Our target was archease from Caligidae.

Target sequence: MEQVHATQESDPDRSTVGYEYLDHTADVQIHSWASTLREAIEQSALGLFNYMTDLQKVESKSILVLKADGHDLESLLYNFLDECLYHFHAEEYFVASEIEIIDFDRRPKETESLSITARLIGETFDLSKHTPGTEIKAITYSAMQIHENDSFSQIFVIVDI

Starting nanobody, numbered sequentially along the chain: QVQLQESGGGLVQAGGSLRLSCAASGSTSDILAMTWYRQAPGKQREWVATMLDDGSTFYASSVEGRFTLSRDNAKNTVYLQMNSLKPEDTAVYYCNLQGTRRDYWGQGTQVTVSS

The two are predicted to dock like this:
């Protein structure tokens, strides 16, 4: 007679929207999810910033508007995350603790690209205030996955560190 | 190059109103957003209100319901109507235009709200 251990319930801390970091060999994989693809993309970008600094210490002092485009969802996602990373590295070292996609054009006319317009709220990264995390060097297409169901969307993105 | 000129600042009693203007000159074809920032003495500069190129507006929670953005495209000017002013609104107000790869800033206009 064998004993069977049954899992009684789902993890009560699991949310219907969020992000997490999964193991990958020489890099990190950002896994993001939400009830909509728009929100899952927002979570991917939040995950990007949170890996580089503790977002709990980021105040809402500045606003940044980003636009990105792409010929498909994968290239759009890549280009959007790359814009976020660019502004963290090259501009005023912007780190966002709030991200809202305010326009998500998924069905452009044949001569146009897919596009995202987003507002990011946060502040300049400052070593006297913020905790440095791990620097992300690049967004990659490696094993990029976008899964969209009626009420649940997921994204997997590998970034170089 | 883009040049910005703020105007409309001044001294006003608490509960009063002011209207700030930000007039832009030069090439503005690549502008994504216009933002009013403010900086009080001894404090960090903070965003106040933002207008996107399509006219959409967003406000910091400290001013929402009291401040309103509008624009006059013929004059290439954005306005900040500030109502129900409080002493804590006292600051230098800066106009910022966000371009695709660079920002443009005005020199600021002083707003002082007396009790």
């Amino acid at each position: 007679m064998e004993q069977v251990h049954a899992t009684q319930e789902s993890d009560p801390d699991r949310s219907t929207v969020g992000y997490e970091y999964l193991d990958h060999t020489a890099d990190v994989q950002i896994h993001s999810w939400a009830s909509t693809l728009r929100e899952a993309i927002e979570q991917s970008a939040l995950g990007l910033f949170n890996y580089m600094t503790d977002l709990q210490k980021v105040e809402s002092k500045s606003i940044l508007v980003l636009k990105a485009d792409g010929h498909d969802l994968e290239s759009l996602l890549y280009n959007f995350l790359d814009e976020c990373l660019y502004h963290f590295h090259a501009e005023e070292y912007f780190v966002a603790s709030e991200i809202e996609i305010i326009d998500f054009d998924r069905r452009p006319k044949e001569t146009e690209s897919l596009s995202i317009t987003a507002r990011l709220i946060g502040e300049t990264f400052d070593l006297s205030k913020h905790t440095p995390g791990t620097e992300i060097k690049a967004i990659t297409y490696s094993a990029m996955q976008i899964h969209e169901n009626d009420s649940f969307s997921q994204i997997f993105v590998i970034v170089d560190i | 190059q883009v040049q910005l000129q703020e105007s409309g600042g001044g001294l006003v009693q608490a509960g009063g109103s002011l209207r700030l203007s930000c007039a832009a000159s030069g090439s503005t074809s690549d502008i994504l957003a216009m933002t009013w920032y403010r900086q009080a003495p001894g404090k960090q500069r903070e965003w106040v209100a933002t207008m996107l190129d399509d006219g959409s507006t967003f406000y910091a929670s400290s001013v929402e319901g009291r401040f309103t953005l509008s624009r006059d495209n013929a004059k290439n000017t954005v306005y900040l109507q500030m109502n129900s002013l409080k002493p804590e609104d006292t600051a230098v107000y800066y106009c910022n235009l966000q371009g695709t790869r660079r920002d443009y800033w005005g020199q600021g206009t002083q707003v002082t709200v007396s009790s």

The structures and binding effects that follow, however plausible, were all computed rather than measured.

We began with T35Y in the binder's CDR1, and the predicted effect was strongly negative. T35 had rested against I63, on a strand of the target, and with tyrosine there the binder had no reliable placement. Perhaps the ring needed more room than that spot offered. The starting design remained the running best.

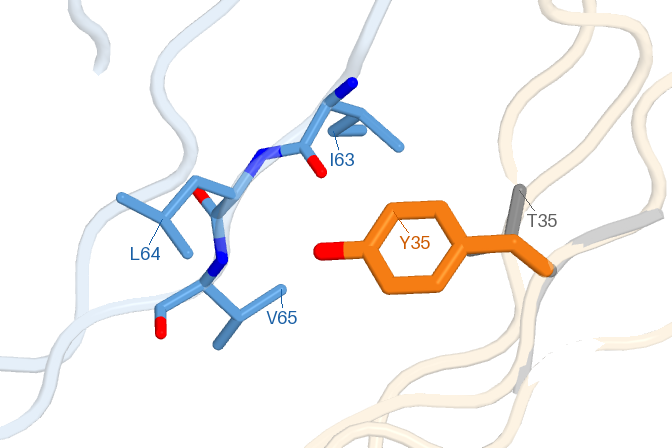
T35Y overlaid on the earlier pose near target I63, L64 and V65, with the old side chain gray, the new one orange and target residues blue. In every panel, a dashed line is a polar contact in that particular model; the discussion ignores those that don't recur across predictions.

The next step paired L32Q with T35R, both in CDR1, for a large negative predicted effect. L32 had lain against the target's K67, and T35 against its I63. Arginine would bring a long, charged side chain to a hydrocarbon surface, while glutamine would make the K67 contact more polar. No dependable pose emerged, and either edit could have been responsible.

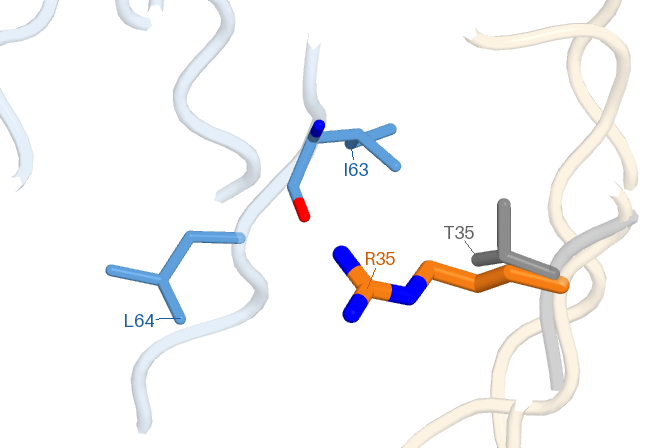
T35R overlaid on the earlier pose, with target I63 and L64.

Then came T35V, whose predicted effect was also strongly negative. Valine has nearly the shape of threonine, with a methyl replacing the hydroxyl, so it might seem a natural partner for the target's I63. Yet the binder's position became uncertain. Bulk could hardly be the cause here. The hydroxyl may have mattered, but the contacts did not explain why.

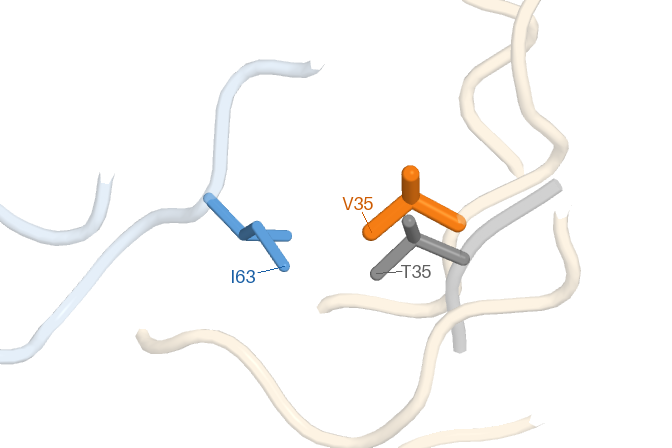
T35V beside target I63.

Combining L32E in CDR1 with L52F in CDR2 had a heavily negative predicted effect. The two leucines had touched the target's K67 and V65, respectively. Glutamate could in principle pair with that lysine, and phenylalanine could cover the valine, but the complex did not settle into a credible arrangement. We could not separate the effect of the charge from that of the ring.

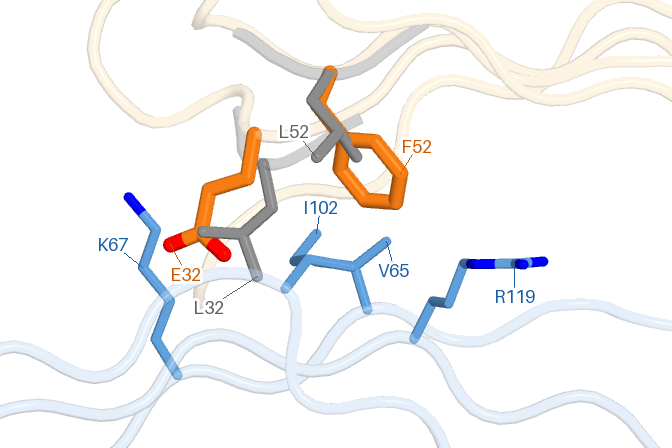
L52F and L32E overlaid on the earlier pose, with target V65, K67, I102 and R119.

With T35E, the predicted effect was again negative by a wide margin. The packing against the target's I63 gave way to an unresolved pose, and an isoleucine would offer a carboxylate nothing to pair with. Aromatic, aliphatic and acidic replacements had now each fared badly, suggesting that threonine's particular mix of size and polarity suited this position.

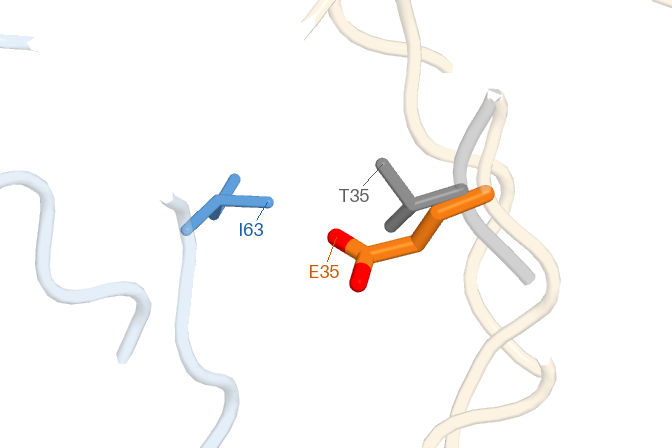
T35E beside target I63.

In CDR2, F58Q had a negative predicted effect, though a less severe one. The phenylalanine had leaned on the target's I102 and R119, and a flat aromatic ring suits both a hydrocarbon side chain and the face of an arginine. Glutamine presumably could not supply that surface, and no trustworthy pose was found. We still had the starting design as the running best.

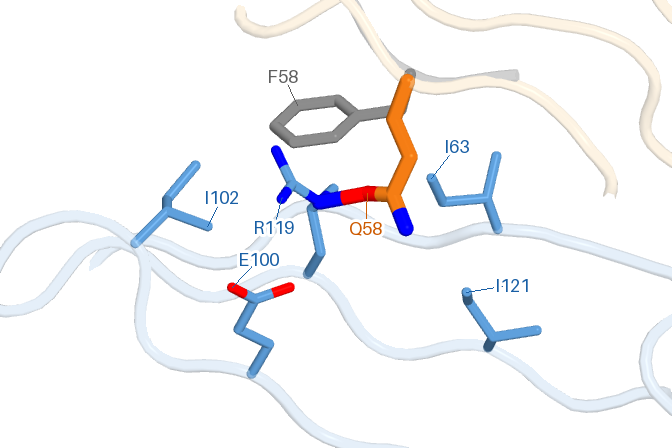
F58Q with target I63, E100, I102, R119 and I121.

The following step was L52I on its own, and the predicted effect was positive. Both leucine and isoleucine packed against the target's V65, so the contact list did not explain the gain. Isoleucine branches closer to the backbone, which may have given a better fit with the same hydrophobic character. This design became the running best.

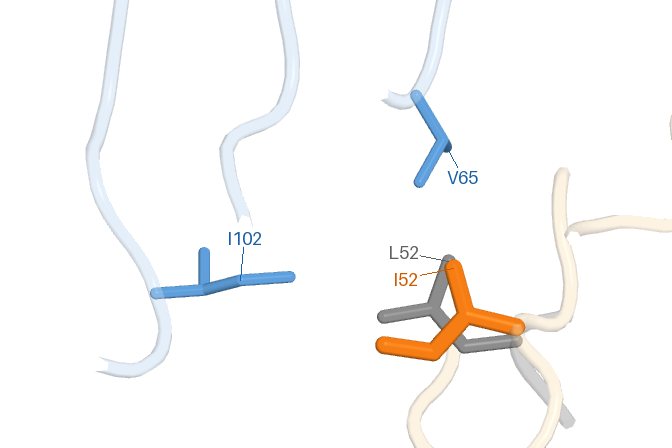
L52I with target V65 and I102.

On that background, Q98V in CDR3 produced a large negative predicted effect. Q98 had both touched the target's V65 and formed a hydrogen bond to its backbone. A valine side chain is shorter and cannot make that bond, which may be why the binder no longer had a well-defined position.

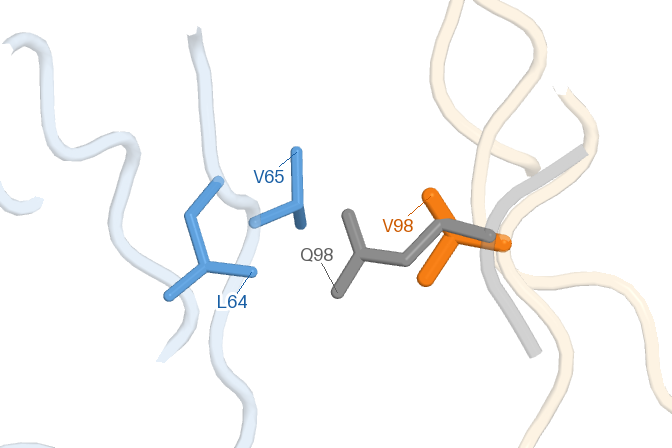
Q98V overlaid on the earlier pose, with target L64 and V65.

L32G and D53S came together, and their predicted effect was sharply negative. In the running best, both positions met the target's K67, L32 by packing and D53, in CDR2, through a salt bridge. Glycine removed one side chain and serine removed the other's charge. Losing both holds on the lysine could account for the uncertain pose, though their shares were unknown.

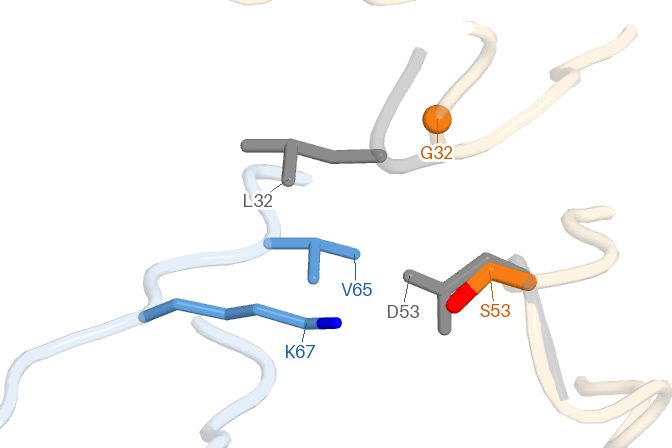
D53S and L32G overlaid on the earlier pose, with target V65 and K67.

For T50I, in CDR2, the predicted effect was positive. Threonine had packed on the target's I63, and isoleucine did so too, with a larger and wholly nonpolar side chain. Meanwhile the binder's T35 lost its own contact with I63. A reasonable reading is that I50 covered this hydrophobic residue well enough to take over. The running best now carried L52I and T50I.

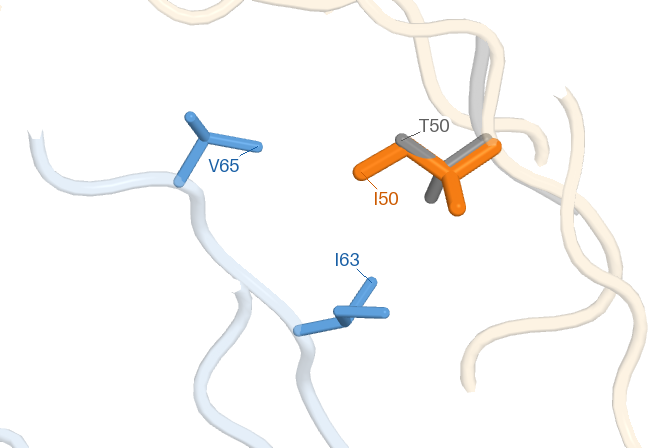
T50I with target I63 and V65.

Next, I50K with D53S gave a strongly negative predicted effect. The first edit put a positive charge where isoleucine had met the target's I63, and the second removed the acid that paired with its K67. No convincing pose remained. Either change was a plausible cause, and because D53S was again accompanied, its own cost stayed unclear.

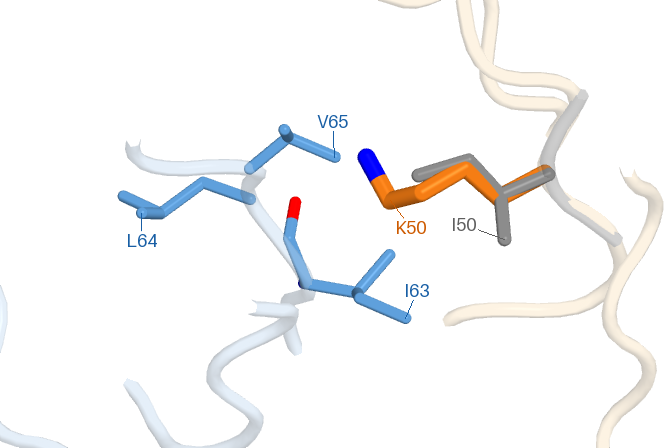
I50K overlaid on the earlier pose, with target I63, L64 and V65.

The predicted effect of Q98R was large and negative. By now Q98 was packing against the target's L64 while keeping its hydrogen bond to the V65 backbone. Arginine can donate hydrogen bonds, but it is longer and charged, and the variant could not be placed with confidence. Being polar was apparently not enough here.

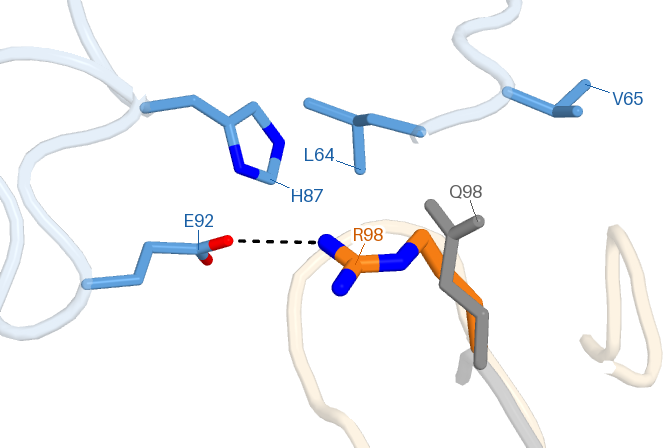
Q98R with target L64, V65, H87 and E92.

At the same position, Q98Y also had a steeply negative predicted effect. Tyrosine offered a ring that might have packed on the target's L64, but its hydroxyl lies farther out than glutamine's amide. The pose was again undetermined, consistent with a V65 backbone bond that required the right group at the right distance.

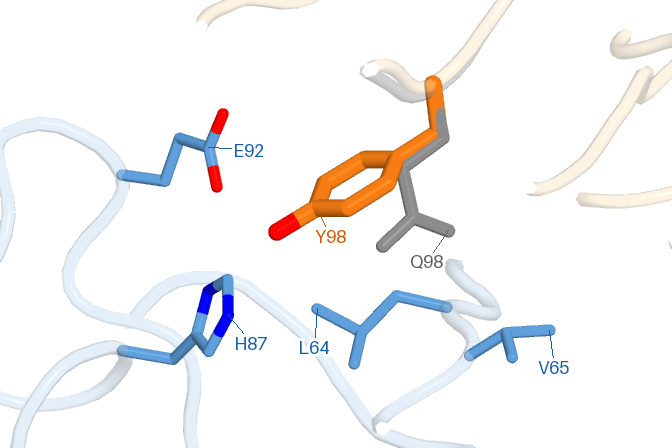
Q98Y overlaid on the earlier pose, with target L64, V65, H87 and E92.

One step joined T28I in CDR1 with I52V in CDR2, and the predicted effect was positive. Position 28 had no lasting contact with the target before or after. At position 52, isoleucine had been touching the target's V65 and I102, and the smaller valine kept both. That made a snugger fit conceivable, but the contacts did not explain the gain, and neither edit was tested alone. Both entered the running best.

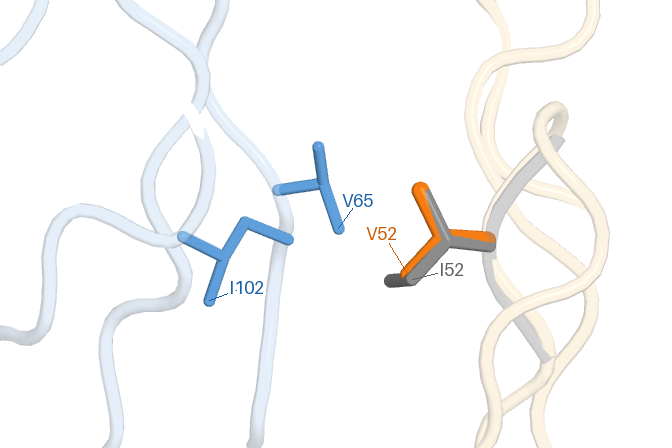
I52V with target V65 and I102.

I50F followed, with a negative predicted effect. The ring kept the contact with the target's I63 and reached its R119 as well, and the binder's T35 touched I63 again. However, V52 came off the target's V65, and Q98 stopped packing on its L64. The bulkier residue seemed to gain local contacts at the expense of the fit farther along the strand.

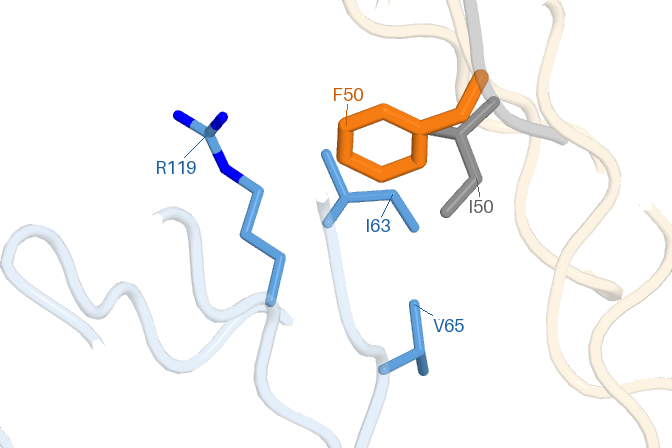
I50F with target I63, V65 and R119.

For Q98D, the predicted effect was plainly negative. Where glutamine had packed on the target's L64 and bonded to the V65 backbone, aspartate only grazed those residues. It is shorter and lacks the amide's hydrogen-bond donor, either of which could explain this. Elsewhere, the binder's framework Q44 lost its hydrogen bond to the target's E123.

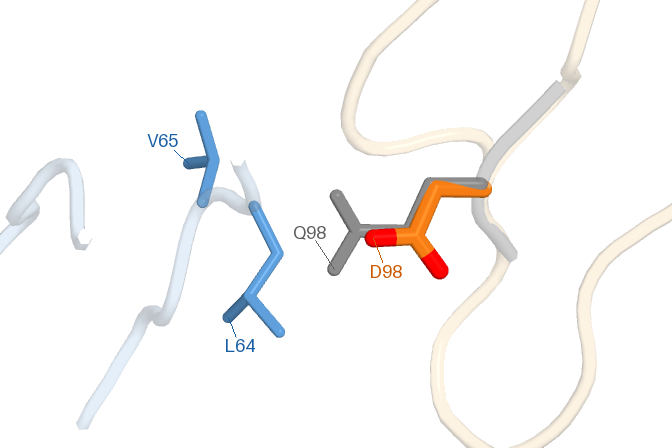
Q98D with target L64 and V65.

Putting L32W together with Q98V had a very negative predicted effect, and left no reliable pose. Tryptophan replaced the leucine beside the target's K67 with a much larger group, while valine gave up the bond to its V65 backbone. Q98V had already been costly alone in an earlier design, so this step said little about tryptophan.

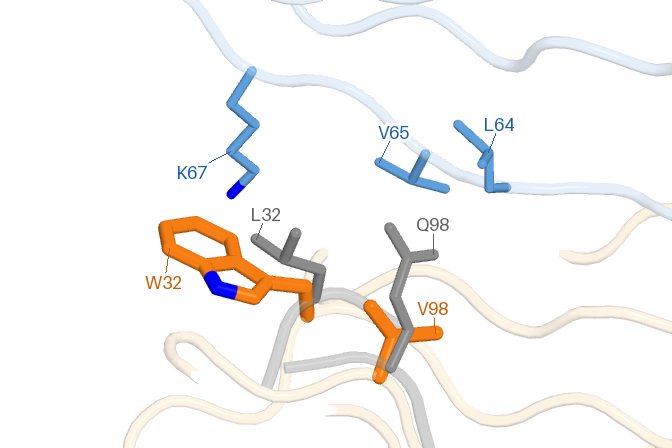
L32W and Q98V overlaid on the earlier pose, with target L64, V65 and K67.

With I50V, the predicted effect was negative. Valine still touched the target's I63, and the binder's T35 regained its contact there, but Q98 no longer packed on the target's L64. Since both a smaller and a larger hydrophobic residue had fallen short, isoleucine appeared to have the best size for this spot. The running best was unchanged.

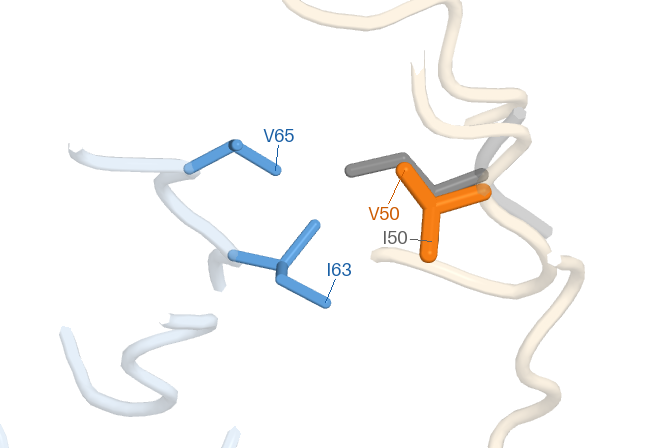
I50V with target I63 and V65.

The best design overall therefore carried T28I, T50I and L52V, the last reached by way of isoleucine. Its predicted improvement over the start was large, and its interface was modelled with confidence.

Final sequence: QVQLQESGGGLVQAGGSLRLSCAASGSISDILAMTWYRQAPGKQREWVAIMVDDGSTFYASSVEGRFTLSRDNAKNTVYLQMNSLKPEDTAVYYCNLQGTRRDYWGQGTQVTVSS

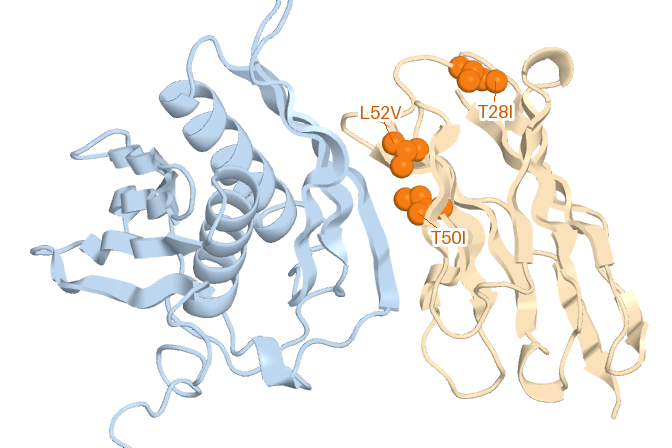
The whole final complex, with the target pale blue, the binder pale orange and the side chains that differ from the start as orange spheres.

So what did this target want? The predictions favored a close fit along its strand from K61 to K67, combining hydrophobic packing with bonds to the backbone. The binder's framework W47 and Y37 packed there and made hydrogen bonds to the backbones of K61 and I63, respectively. Medium-sized, branched side chains suited the strand's hydrophobic residues: isoleucine at binder position 50 against I63, and isoleucine or valine at 52 against V65 and nearby I102. Glutamine at 98, bonded to the V65 backbone, beat every replacement tried, as did threonine at 35, although it no longer touched the target in the final model.

Around that core, the predictions favored an aromatic ring at binder position 58 against the target's I102 and R119. They also supported keeping L32 and D53 beside the target's K67, though those were only edited in pairs. The binder's A33 on V65, its Q44 bond to E123, and its R101, which paired with E83 and packed on Y86, were never tested. Neither was its D103, which sat near the like charge of the target's E92.

What the predictions argued against was bringing charge or large rings up to the target's I63, trimming the binder's I50, and giving up the Q98 backbone bond.